The target is the bacillithiol system redox-active protein YtxJ, from Cytophagales.

Target sequence: MFKNLFGSGSEKKSTKSIPWETLQTAAQFGELISSSQKQPVLIFKHSTRCAVSVSVLARLEQSWEAEEMKGIKPYFLDLIRFREVSDLVAEKLKILHESPQVILVLNGEAFYEDSHYGILYEEIKAALANA

Starting nanobody, numbered sequentially along its chain: QVKLQESGGGLVQPGESLTLSCAVSVRIDSIYLMGWYRQAPGKQREMVASILSDGRTFYLDSVKGRFTVSRDNTKNTVKLQMNSLKPEDTAIYYCNAALNEDYDLYDYWGQGTQVTVSS

This is the structural model for those sequences.
């Protein structure tokens, strides 16, 4: 049955969910890097503990337009639970860790990053258009 | 331990203005992110306005152009100027400080101040 995509996320009011891939292991990060050779990848680093991260995720999900984002692959990283993967992301992409944080990756390199309330759908969309 | 104390709430008519103030027990120039959240009856708490230590500000879309967040490092306060108030702005308003601690942002909350907009 296809309703698990909405069960553990905190999305509400939005009629559409972001189609998150999970990022929980180094192997999945390797797959992410490989995928980035063919299409932009978005990494959203989420904290289950902080009000900023909860608010930012809700706002991003509320703003998300699936048709506009068909060409990207969104990954969800619980940075509290999978800290070693969060550290790997920061190390390999050379992006200083922040919580919450969005990173856009193409060809194995980060080309856009923002954090906290600077994480905005329109800024992500603009960054993708300029890639 | 960071302590936050809100003031300035009250009952107003639509179209009127209020200024909320948040007194902070530590120097706010050392606090990475401060802001205001609100919670209306039956709704979840939502961010209204935030201000970073570098001065950048962020607003809930429905309050843009009407609300202004600012910090006064001299008085150690964060303020929310609320203009053109509407009934849907009725809520308890909470001051929040988020500090970089242990890989994450750690939240400190005030107890809230009631804002009621009625006709």

Every structure and binding effect here is computed, and nothing has been measured.

What does F58N/N100R do to the starting nanobody? The pair is predicted to be helpful and becomes the parent, the design that new mutations are made on. In CDR3, N100 has no lasting contact, whereas the longer, positive R100 forms a salt bridge with the target's E98. In CDR2, F58 rests against target Y117 and G118, and N58 keeps only Y117. The bridge is a plausible source of the gain, but neither mutation is tested alone.

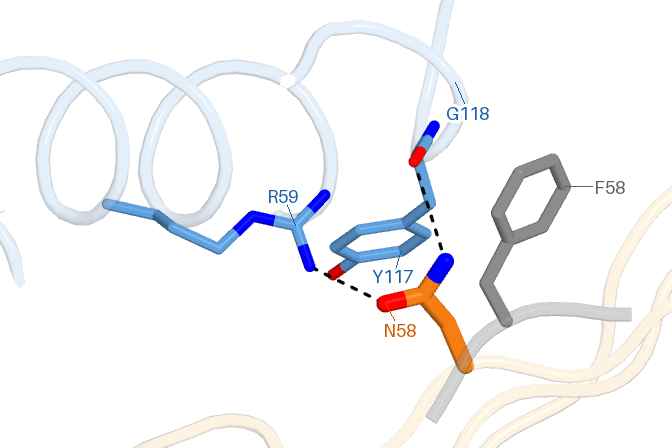
F58N beside target R59, Y117 and G118, with the old side chain in gray, the new one in orange and target residues in blue. Dashes in these pictures mark polar contacts in a single prediction; some don't hold up in repeat predictions, and the text doesn't count them.

How does Y32L/L105I fare? It comes out behind the parent in the prediction. In CDR1, leucine still touches target H116 but cannot make tyrosine's hydrogen bond to it. In CDR3, I105 keeps target C50 and trades V52 for H116, while the binder's D102 loses its salt bridge to target R83. The missing polar contacts may explain the setback.

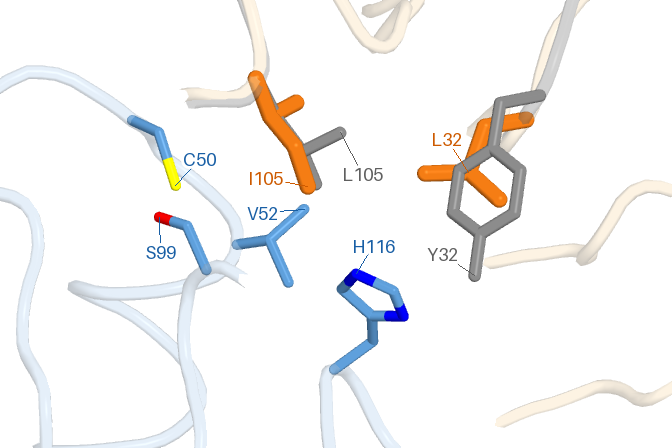
Y32L/L105I with target C50, V52, S99 and H116.

What about Y103D, in the middle of CDR3? This mutation is predicted to be harmful. Y103 lies against target L79, R83, S86, D87 and H97, and hydrogen-bonds to S86 and D87. Aspartate retains only a backbone hydrogen bond to H97, and the pose shifts. The binder's D104 leaves target S47 and S99 for H97 and takes over the R83 salt bridge from D102, while its Y106 bonds to target R49. These new contacts apparently fall short of replacing the tyrosine.

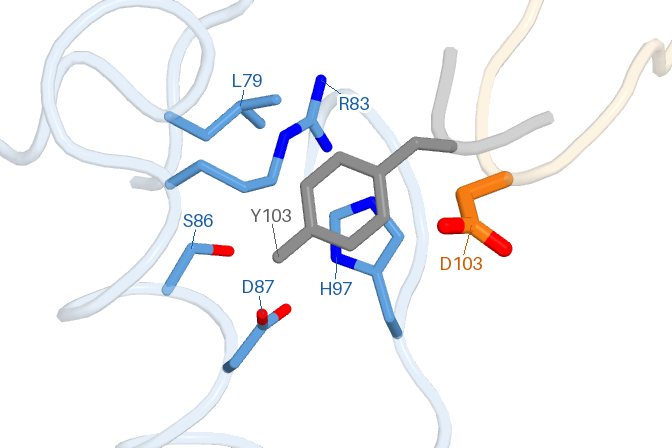
Y103D with target L79, R83, S86, D87 and H97.

What happens when CDR1 takes Y32N/L33Y? The variant falls far behind in the prediction and cannot be placed reliably on the target. In the parent, Y32 bonds to target H116 and L33 sits against target Y117. Asparagine may be too short for the first job, or tyrosine too bulky for the second.

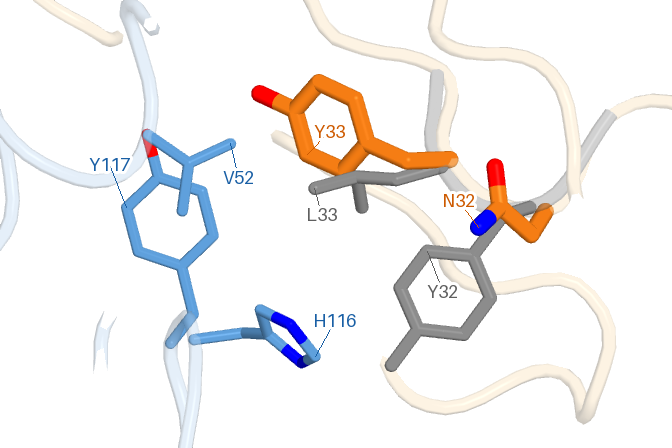
Y32N/L33Y laid onto the parent's pose, near target V52, H116 and Y117.

How does CDR3 respond to D102I/D104E? The pair is predicted to be harmful. Uncharged I102 gives up the salt bridge to target R83 and only grazes H97. E104 keeps aspartate's contacts with target S47 and I80 but drops the hydrogen bond to S99, and the binder's Y103 no longer presses on target S86. Either the lost charge or the longer acid could be responsible.

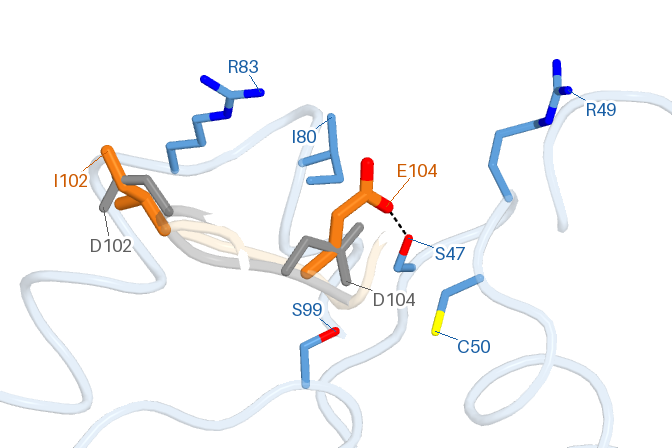
D102I/D104E with target S47, R49, C50, I80, R83 and S99.

Where does Y103D/D107I land? Far behind the parent in the prediction, with no dependable pose. Besides removing the Y103 ring, it replaces a CDR3 aspartate that touches target A51 and hydrogen-bonds to its backbone, a bond isoleucine's side chain cannot make. Y103D alone costs less, which suggests that D107I adds damage.

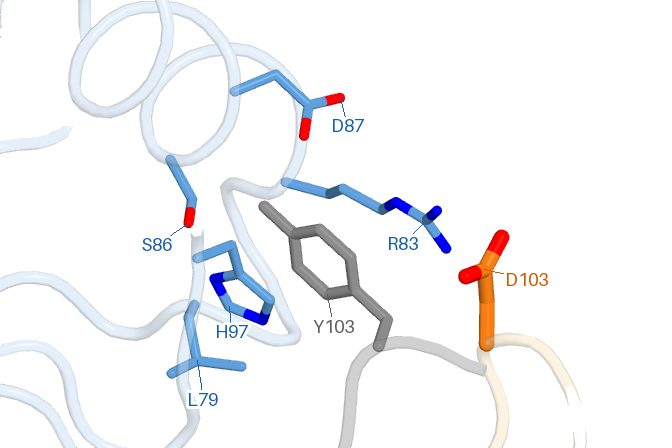
Y103D from the double mutant, laid onto the parent's pose near target L79, R83, S86, D87 and H97.

What does Y32R do on its own? It is predicted to be very harmful. Arginine exchanges tyrosine's packing and hydrogen bond with target H116 for a salt bridge to E98, and the binder's L33 now touches H116. Since the binder's R100 already pairs with E98, another positive charge may add little, whereas a hydrogen-bonding ring seems well matched to the histidine.

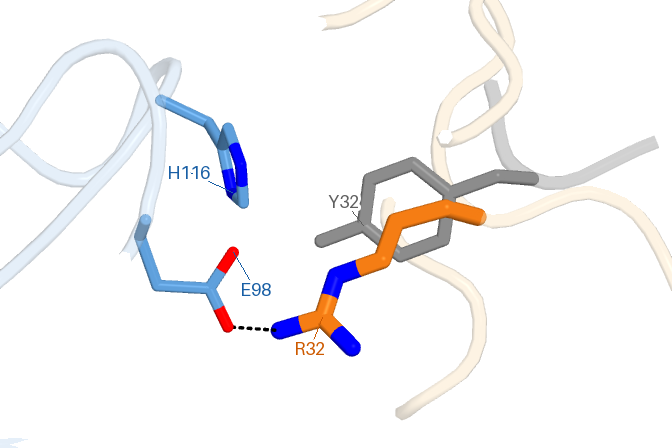
Y32R with target E98 and H116.

And Y103T? This round comes out far behind in the prediction. Threonine merely brushes target H97 and S99, and looks too small to cover tyrosine's patch. The binder's D104 again swaps target S47 and S99 for R83 and H97, and D102 loses its bridge, so Y103 may also help organize the loop.

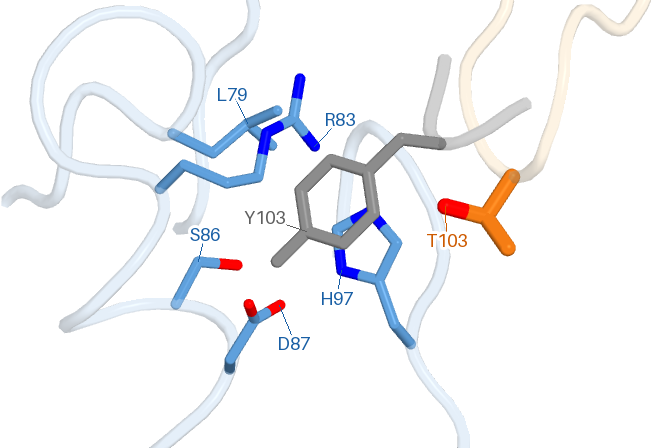
Y103T with target L79, R83, S86, D87 and H97.

What is the effect of D107W? The prediction marks it as very harmful, and the binding pose becomes uncertain. Aspartate's small carboxylate suits a hydrogen bond to the backbone of target A51, in a helix. Tryptophan cannot accept such a bond and may also crowd the site.

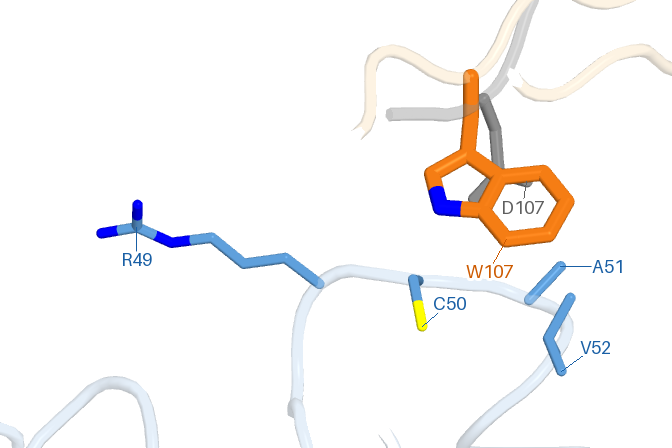
D107W laid onto the parent's pose, near target R49, C50, A51 and V52.

How does the charge reversal D104K turn out? It ends far behind in the prediction, without a trustworthy pose. D104 hydrogen-bonds to target S47 and S99 and leans on I80. Lysine is longer and positive, probably a poor fit for a site that includes the target's R49 and R83.

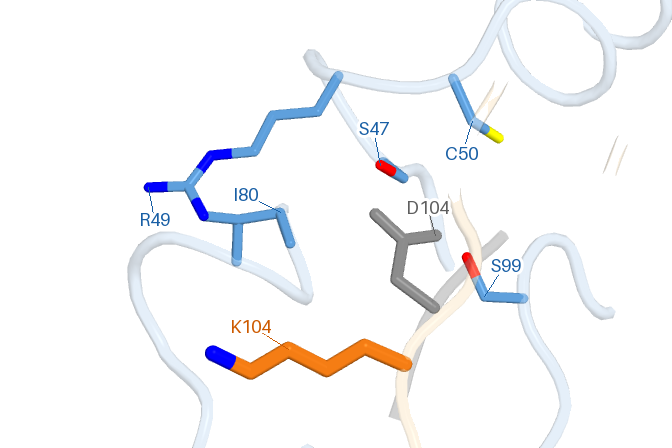
D104K laid onto the parent's pose, near target S47, R49, C50, I80 and S99.

What about Y103F, which removes the hydroxyl and keeps the ring? It is predicted to be very harmful. The hydrogen bonds to target S86 and D87 vanish, and so does the packing, apart from a faint touch on H97. The binder's D102 and D104 rearrange their contacts as they do with threonine. The hydroxyl therefore appears to hold the ring in place.

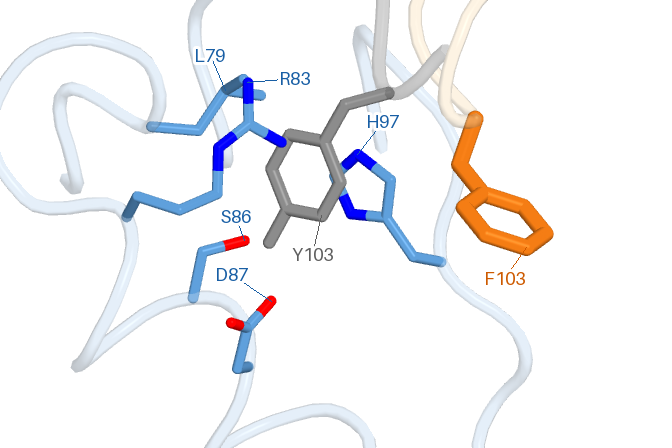
Y103F with target L79, R83, S86, D87 and H97.

What comes of A98V/L105V in CDR3? The pair comes out far behind in the prediction, and no reliable pose emerges. In the parent, A98 just reaches target V52, and L105 covers V52 and C50. Valine could crowd the first position or fall short at the second, but this round cannot separate the two.

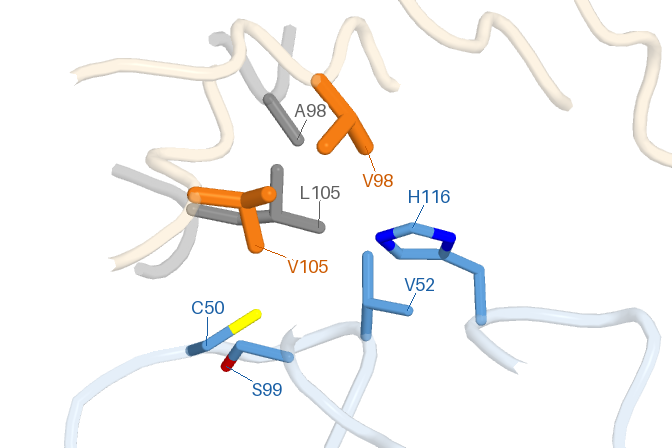
A98V/L105V with target C50, V52, S99 and H116.

How does D54S/Y106E compare with the parent? It comes out ahead in the prediction, and both mutations are carried forward. Neither position 54 in CDR2 nor position 106 in CDR3 has a persistent target contact before or after, so the contacts do not explain the gain.

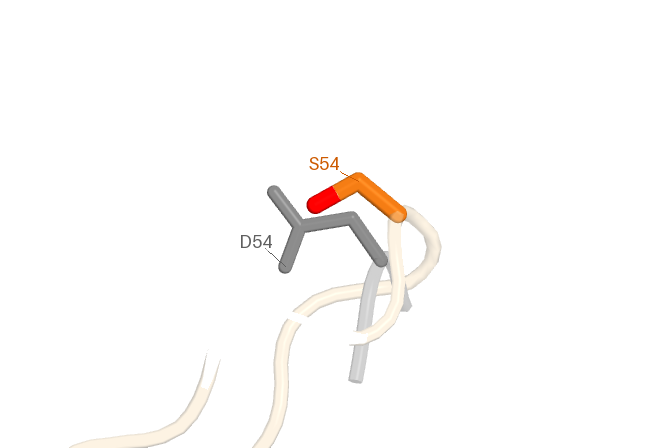
D54S, with no target residue near enough to draw.

What does Y103N do to this parent? It is predicted to be very harmful. Asparagine keeps just the backbone hydrogen bond to target H97. Once more the binder's D104 leaves target S47 and S99 and replaces D102 as the partner of target R83. A polar group without tyrosine's reach seems insufficient, though it is unclear why aspartate costs less here.

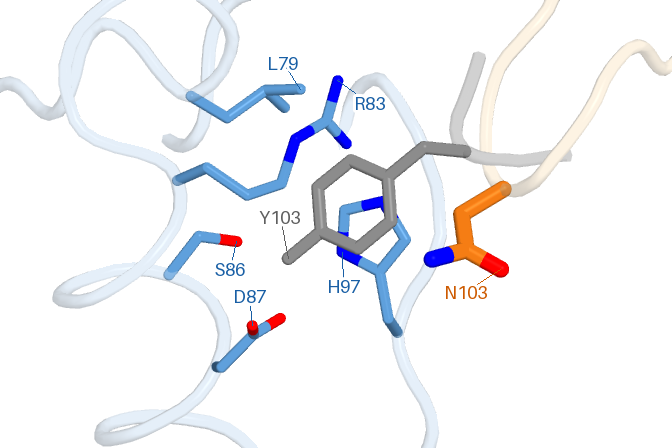
Y103N with target L79, R83, S86, D87 and H97.

And E101G, in CDR3? The mutation is predicted to be helpful and is kept. Neither glutamate nor glycine holds on to the target, but the binder's D104 now nestles against target S47 and R49 and forms a salt bridge with R49. It loses its bond to target S99, and the binder's L105 lets go of target C50. Glycine's flexibility may allow the loop to settle differently.

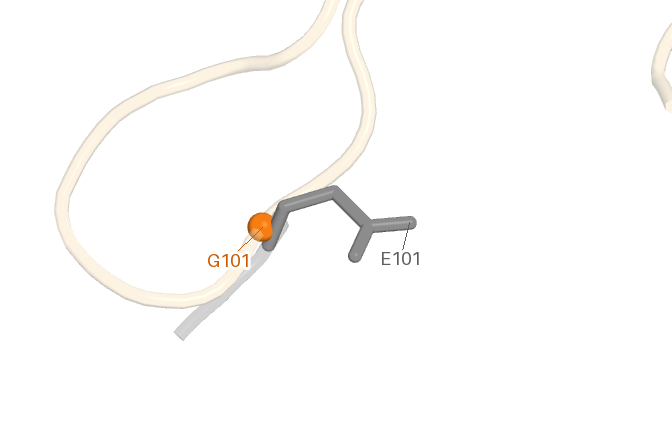
E101G, with no target residue near enough to draw.

The best design carries D54S/F58N/N100R/E101G/Y106E. It comes out far ahead of the starting nanobody in the prediction, and its interface is modelled with confidence.

Final sequence: QVKLQESGGGLVQPGESLTLSCAVSVRIDSIYLMGWYRQAPGKQREMVASILSSGRTNYLDSVKGRFTVSRDNTKNTVKLQMNSLKPEDTAIYYCNAALRGDYDLEDYWGQGTQVTVSS

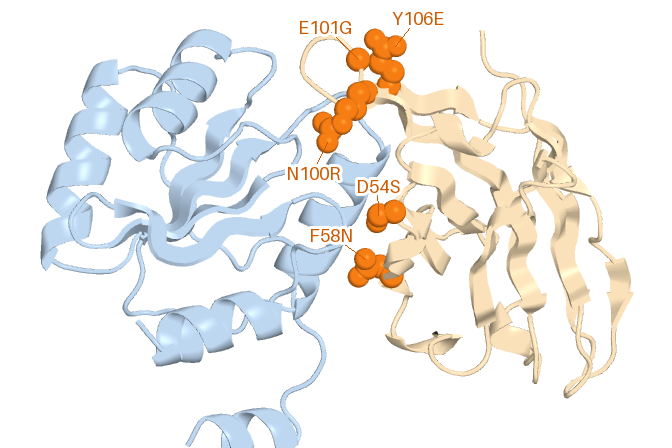
The final complex, with the target in pale blue, the binder in pale orange and side chains that differ from the start as orange spheres.

So what does YtxJ want from a binder? The predictions favor a CDR3 built around tyrosine at 103, with its ring against target L79, R83 and H97 and its hydroxyl bonded to S86 and D87. They favor short acids nearby: D102 for target R83, D104 for target S47 and R49, and D107 for the backbone of target A51. The best design also pairs R100 with target E98, sets the hydrophobic L105 on target V52 and has a flexible glycine at 101.

Outside CDR3, the predictions prefer tyrosine at 32 for target H116. The binder's L33, Y37, M47, S50 and N58 surround target Y117, and its Y37 and W109 meet target A51, though none of these is tested alone. The changes to avoid, by prediction, are replacing Y103 even with phenylalanine, putting a positive charge at 32 or 104, and placing a bulky hydrophobic side chain at 107.